# Fitting a helical minibinder to a PadR family regulator

The starting design is a 94-residue helical minibinder that lays its first helix against a PadR family transcriptional regulator from Clostridia. All structures and binding effects described here come from computation, and none has been measured.

Target sequence: MELNKEVLKGHIDTLILAILEKNDSYGFEIAKIVLEKTRFELKDGTMYISLKRLESRGLIESYWQSNSGPGNRRKYYKLTKLGTQALDIKAQEWSFVKSIMDEFLEGRDVNGIEK

Starting binder sequence: SAKVARRHTDLRELIYNTKEAAMQLRDDRAGNYDIASDARRIINLLEGLKALADDAYNRFLNGELSRDEVLAKFDKYESQVLDLKAAVEAVEAQ

Co-folded model of the target and the binder:
Amino acid sequence: MELNKEVLKGHIDTLILAILEKNDSYGFEIAKIVLEKTRFELKDGTMYISLKRLESRGLIESYWQSNSGPGNRRKYYKLTKLGTQALDIKAQEWSFVKSIMDEFLEGRDVNGIEK
Amino acid sequence: SAKVARRHTDLRELIYNTKEAAMQLRDDRAGNYDIASDARRIINLLEGLKALADDAYNRFLNGELSRDEVLAKFDKYESQVLDLKAAVEAVEAQ
């Protein structure tokens, strides 16, 4: 079953925040993690726009760190206090939505959902 | 094939990081047409190099290129990406 792109787009910022909650990370690594977990490849421009939006809202901040190769620098991102708070609220909102959806969808025959 | 996969990933990251810097330059200097235009040109060239690197890797996986042939292509593309990185840095200094 393929994930609908429009559904994922609405949650990309939250996914980025959740990734950064575990470890500071850089854009290429974030994009790799999203691809690995969702099987949806974010375009480089989409990742850039999401990171810029989160930074402009004060939810993440960036710093430079040298990688193992000379002359190659990575722009790392980290959660701010506001970013942690925003992620907590998003997690609570998702938990509430899930509980509602589970109540209405409980007991459905999932064996019939195969493609 | 582990070395080829690692070289491909490293090249993809170098392209990504250079493109990220170029997009930042474009946005930071949006009011300067010449600088923003140069940044956009660099972004387009980096997209082309990404496509070439991916094509070379896929051809290696399909048996169309030997290990030495694909590594030589990665060396060439990496050199071109490093030139574009220097170009971004030069435009940033303007």

Along that helix, binder T9, R12, E13 and Y16 gather around target F28, with R12 and E13 forming salt bridges to target E41 and R74, respectively. Farther on, binder E20 hydrogen-bonds to target Y77, while binder M23 and D27 meet target Y48. Binder K19 and, from the second helix, K50 both pair with target D44. This design is the first running best.

Step 1. Problem: What does E13->N + R26->K do to binding? Solution: Predicted binding is greatly reduced, and the variant has no reliable placement on the target. Binder E13 normally rests against target Y26 and F28 and pairs with R74, whereas binder R26 only grazes target Y48. Losing the negative charge at 13 is the likelier cause, though the edits are not separated.

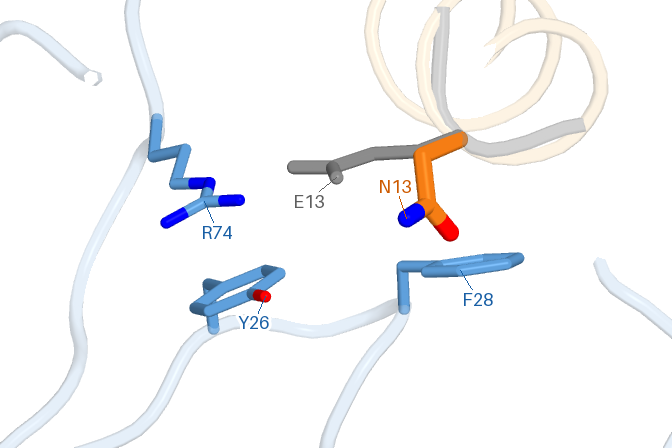
E13->N is overlaid on the earlier pose near target Y26, F28 and R74, with the old side chain gray, the new one orange and target residues blue. Dashes in these pictures mark polar contacts in a single prediction; the discussion ignores those that don't recur across predictions.

Step 2. Problem: How does the binder fare with K19->R + K50->Y? Solution: The pair is predicted to be neutral and is not kept. Both salt bridges to target D44 disappear, and neither new side chain finds a lasting contact, while binder Y16 gains a hydrogen bond to the backbone of target G27. Either those bridges contribute little or the new bond offsets their loss.

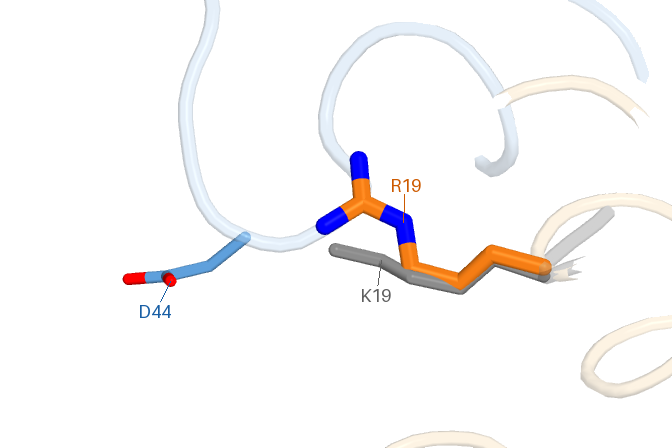
K19->R is shown beside target D44.

Step 3. Problem: What happens when M23->F puts a ring on the first helix? Solution: Predicted binding is essentially unchanged, so the running best stays. Binder M23 lies against target Y48 and makes a backbone hydrogen bond with it. F23 lacks that bond but covers target D44, G45 and Y48, which may amount to an even trade.

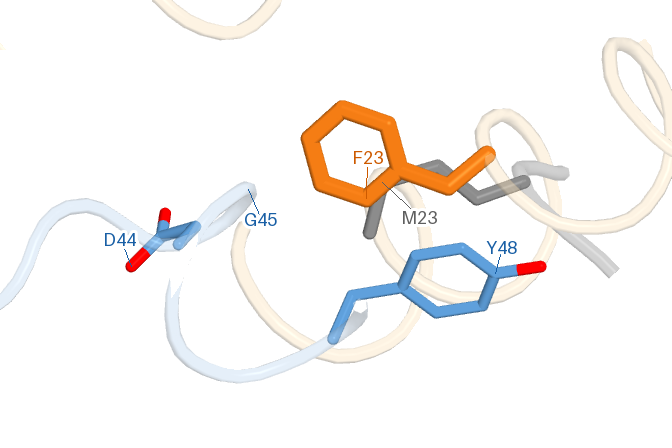
M23->F is shown with target D44, G45 and Y48.

Step 4. Problem: What is the effect of Y16->N + Q24->F? Solution: Computed binding goes down sharply, with no dependable bound arrangement. The ring of binder Y16 normally covers target G27, F28 and D44, a surface that small, polar asparagine would struggle to fill. Binder Q24 only brushes target Y48 and K75, but added bulk there could also contribute.

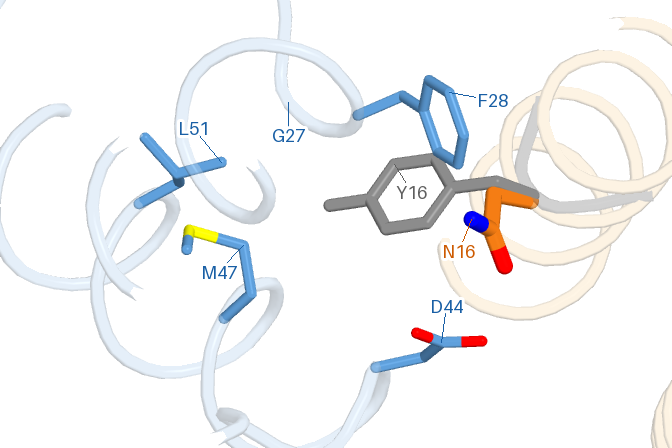
Y16->N is overlaid on the earlier pose among target G27, F28, D44, M47 and L51.

Step 5. Problem: Where does R12->I + L14->H leave the design? Solution: The pair is predicted to be deleterious, and the binder's placement becomes uncertain. Binder R12 leans on target F28 and pairs with E41, a charge interaction isoleucine cannot supply. Binder L14 hardly reaches target N72, although histidine there might disturb the binder's own packing. Either edit could be responsible.

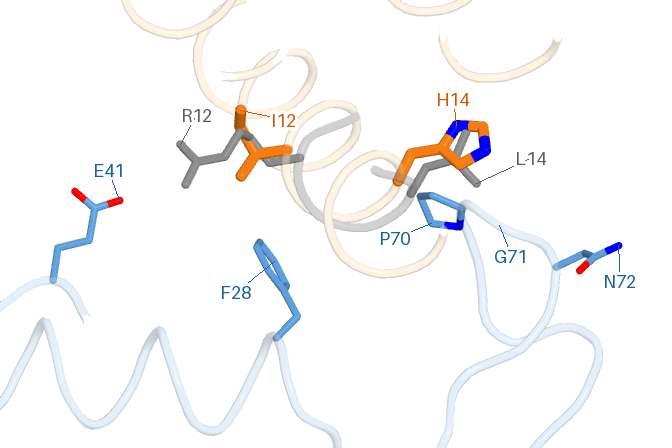
R12->I + L14->H is shown with target F28, E41, P70, G71 and N72.

Step 6. Problem: Does Y16->F + E20->M change anything? Solution: Computed binding holds about level, and neither edit is carried forward. Binder F16 keeps the ring contacts with target G27, F28 and D44, suggesting that the hydroxyl is dispensable. Binder position 20 exchanges its hydrogen bond to target Y77 for packing against D44 and Y48, and binder M23 now also reaches target G45.

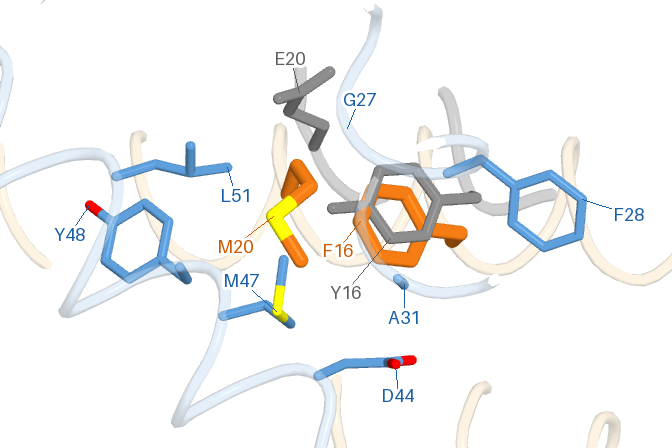
Y16->F + E20->M is shown with target residues including G27, F28, D44 and Y48.

Step 7. Problem: What follows from E20->V + M23->G? Solution: These edits are predicted to diminish binding severely, and no convincing complex emerges. Valine cannot make the hydrogen bond from binder E20 to target Y77, and glycine has no side chain to lay against target Y48. Both also favor helices less than the residues they replace, so the binding helix itself may suffer.

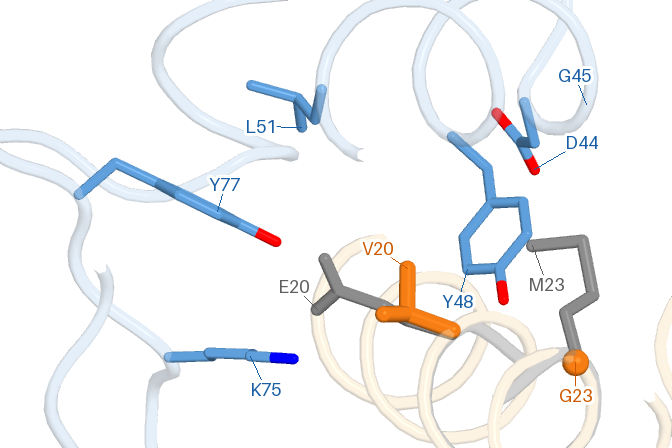
E20->V + M23->G is overlaid on the earlier pose near target D44, G45, Y48 and Y77.

Step 8. Problem: How do E20->M + M23->F behave together? Solution: Predicted binding is improved, and this variant becomes the running best. Binder M20 gives up the bond to target Y77 and settles against D44 and Y48. Binder F23 spans target D44, G45 and Y48, this time retaining the backbone hydrogen bond. Elsewhere, binder T9 loses touch with target F28, as does binder E13 with target Y26. Since neither edit brings a gain in steps 3 or 6, the two nonpolar side chains probably work together around the target's tyrosine ring.

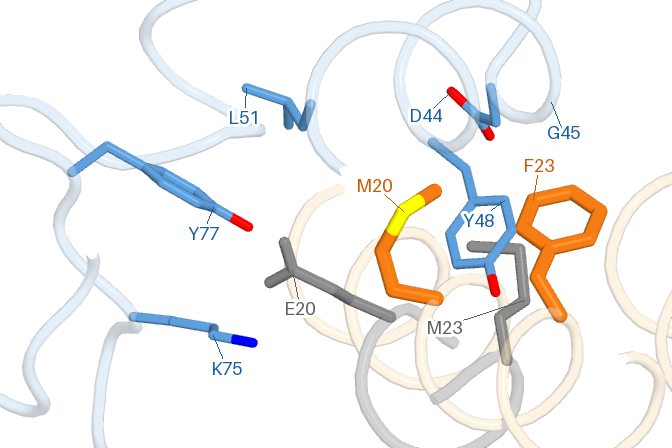
E20->M + M23->F is shown with target D44, G45, Y48, L51, K75 and Y77.

Step 9. Problem: What does K76->A do from the binder's third helix? Solution: Computed binding goes up markedly, and A76 joins the running best. Neither lysine nor alanine here makes a sustained contact with the target, and the only interface change is the loss of the backbone hydrogen bond between binder F23 and target Y48. The contacts do not explain the gain, though an effect on the binder's fold or overall charge is possible.

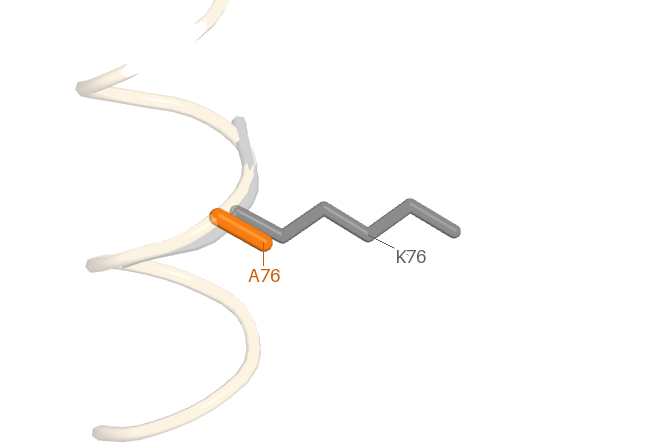
K76->A is shown with no target residue close enough to draw.

Step 10. Problem: How does the interface respond to R12->N + D27->V? Solution: The pair is predicted to be strongly deleterious. Binder N12 still touches target F28 and binder V27 still touches target Y48, but their salt bridge to E41 and hydrogen bond to Y48 are gone. Binder K50 also loses its bridge to target D44. New packing and a hydrogen bond from binder Q24 to target Y48 apparently cannot make up for these polar losses.

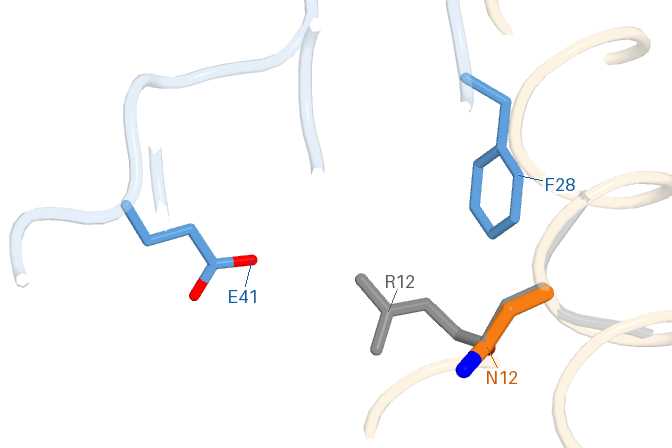
R12->N is shown beside target F28 and E41.

Step 11. Problem: What comes of K3->Y + K19->A? Solution: The combination is predicted to boost binding, and both edits enter the running best. Binder position 3 has no persistent target contact before or after. Binder A19 stays against target D44 without the salt bridge, and binder Y16 shifts from target D44 to M47. A small residue at 19 may let the helix seat more comfortably, but neither edit is tested alone.

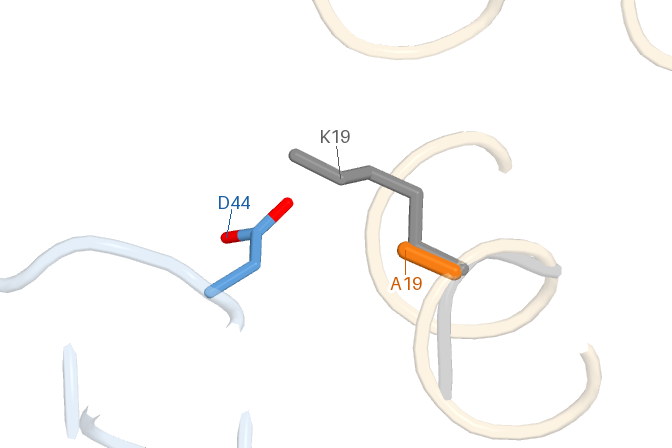
K19->A is shown next to target D44.

Step 12. Problem: What difference does Y16->F + A86->S make? Solution: Predicted binding is about the same, so the running best keeps Y16 and A86. Either ring at binder position 16 covers target G27, F28 and M47, and position 86 on the third helix stays out of steady contact. As in step 6, the ring seems to matter more than its hydroxyl.

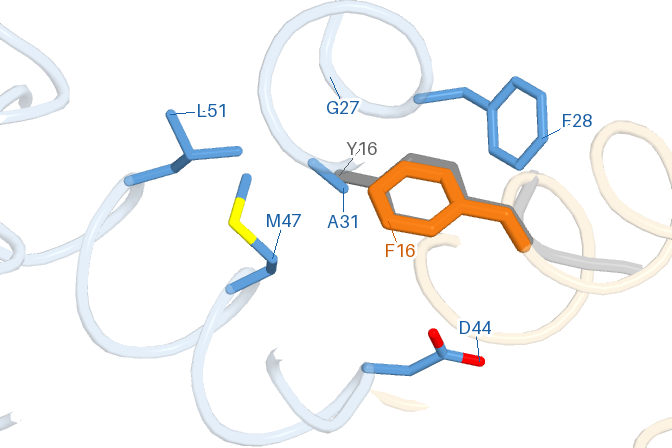
Y16->F is shown among target G27, F28, A31, D44, M47 and L51.

Step 13. Problem: How does E13->A + A19->L compare with the running best? Solution: Computed binding goes down steeply, and the binder cannot be placed with confidence. Alanine at binder position 13 removes the charge that pairs with target R74 and much of the chain that meets F28. Leucine at 19 adds bulk beside target D44, so the blame may be shared.

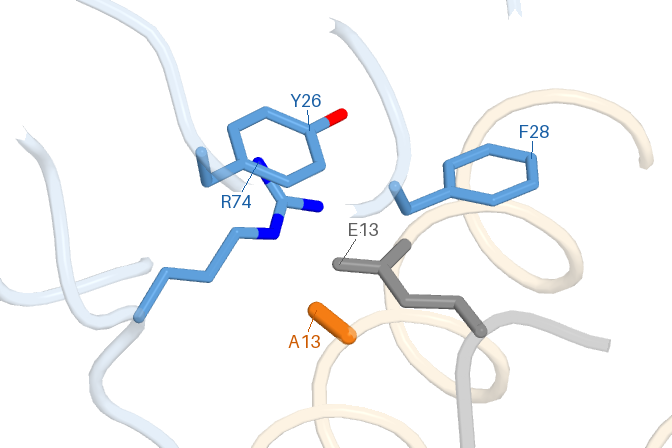
E13->A is shown with target Y26, F28 and R74.

Step 14. Problem: What if E13->D shortens the side chain while keeping its charge? Solution: Predicted binding is reduced by a wide margin. Binder D13 still touches target F28 and still pairs with R74, so the contacts alone do not account for the drop. With one less methylene group, aspartate may reach the same partners only with poorer geometry.

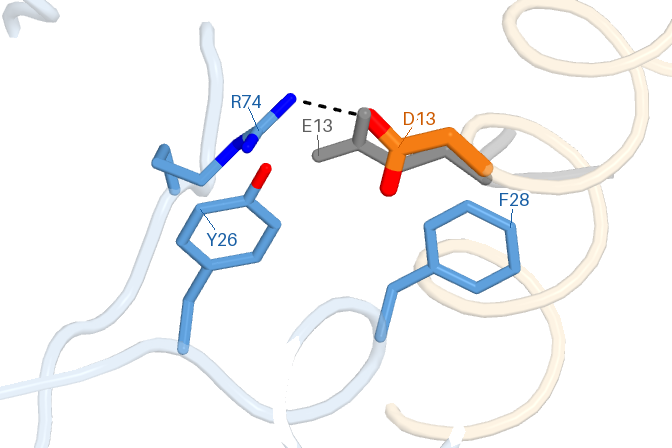
E13->D is shown near target Y26, F28 and R74.

Step 15. Problem: What is the result of M20->G? Solution: The edit is predicted to be highly deleterious, leaving no trustworthy bound structure. Glycine removes the binder side chain that lies against target D44 and Y48, and it makes the backbone more flexible. Lost packing, a less stable helix or both could explain the result.

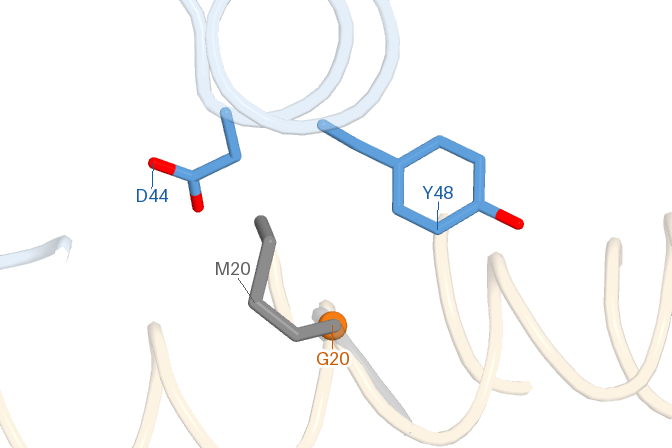
M20->G is overlaid on the earlier pose beside target D44 and Y48.

Step 16. Problem: How does the design take E13->Y + Y16->F? Solution: The pair is predicted to diminish binding greatly, and how it would dock is unclear. Binder F16 preserves the contacts with target G27, F28 and M47 in step 12, so suspicion falls on Y13. Tyrosine is bulkier than glutamate and has no negative charge to offer target R74.

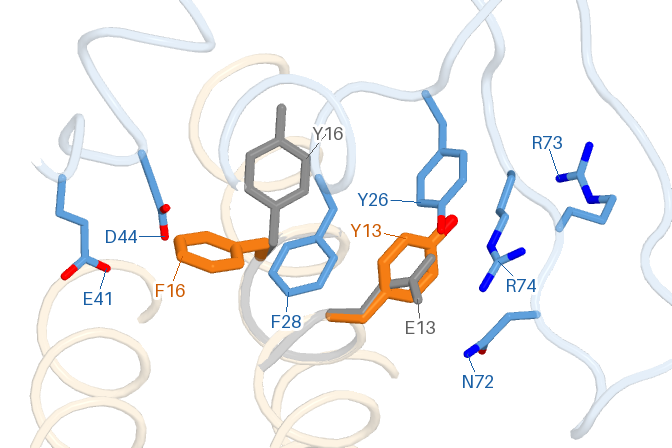
E13->Y + Y16->F is overlaid on the earlier pose near target residues including Y26, F28, D44 and R74.

Step 17. Problem: Does Q80->M on the third helix affect binding? Solution: It is predicted to be neutral and is not kept. Neither side chain at binder position 80 engages the target consistently. Although it sits about one turn from position 76, this edit produces nothing like the effect in step 9.

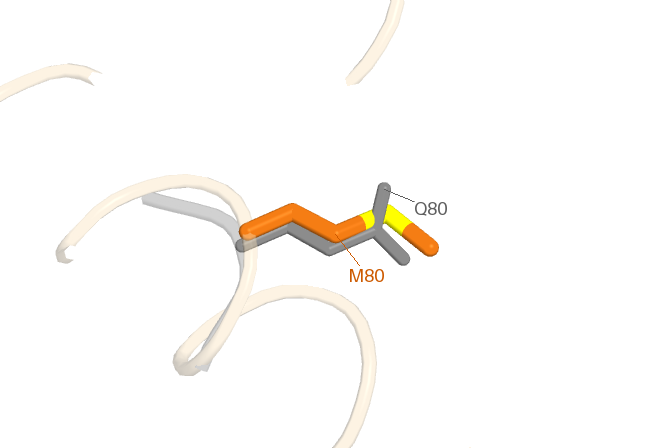
Q80->M is shown with no target residue near enough to include.

Step 18. Problem: What happens with A19->Q + F23->M? Solution: Predicted binding is reduced, and the running best stands. Binder Q19 only skims target D44, where alanine sits against it. Binder M23 keeps the contacts with target D44, G45 and Y48 and regains the backbone hydrogen bond, while binder Y16 again touches target D44. The small residue and rigid ring may simply fit better, but the contacts give no clear answer.

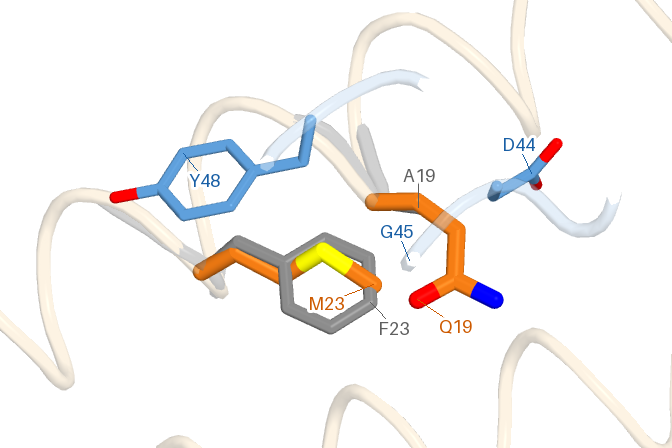
A19->Q + F23->M is shown with target D44, G45 and Y48.

The overall best design is the one from step 11, carrying K3->Y + K19->A + E20->M + M23->F + K76->A. Its predicted binding is greatly improved over the start, and its interface is modelled with confidence.

Final binder sequence: SAYVARRHTDLRELIYNTAMAAFQLRDDRAGNYDIASDARRIINLLEGLKALADDAYNRFLNGELSRDEVLAKFDAYESQVLDLKAAVEAVEAQ

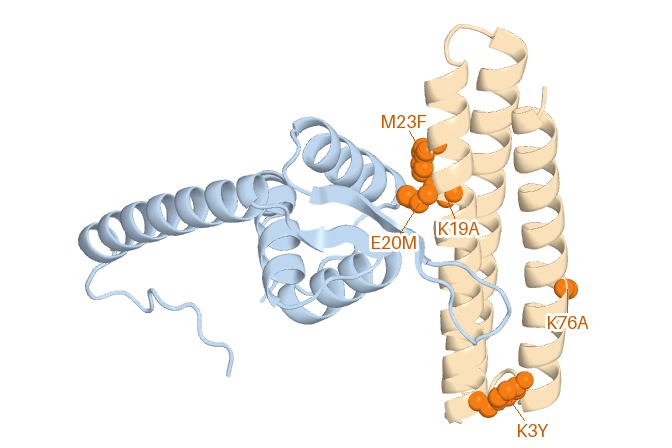
The whole final complex is shown with the target pale blue, the binder pale orange and the side chains that differ from the start as orange spheres.

The predictions favor a helix that covers two aromatic residues on the target, F28 and Y48, with polar contacts at either end. Target F28 is flanked in the final design by binder T9, R12, E13 and Y16. The clearest preference is for glutamate at 13, facing target R74: every variant that replaces it fares far worse, even with aspartate. Arginine at 12, facing target E41, also appears favored, though it is only changed alongside other edits. Position 16 suits an aromatic ring, either tyrosine or phenylalanine, over target G27, F28 and M47.

Around target D44, G45 and Y48, the favored arrangement is binder methionine at 20 together with phenylalanine at 23, with a small alanine at 19 and an aspartate at 27 that hydrogen-bonds to the tyrosine. Salt bridges to target D44 look less important, although binder K50 retains one. Away from the interface, alanine at binder position 76 is predicted to be strongly beneficial for reasons the contacts do not reveal.

The predictions argue against glycine in the middle of the binding helix and against any of the tested replacements for binder E13. On the weaker evidence of paired edits, they also discourage a small polar residue at 16 and the loss of the charged side chains at 12 and 27.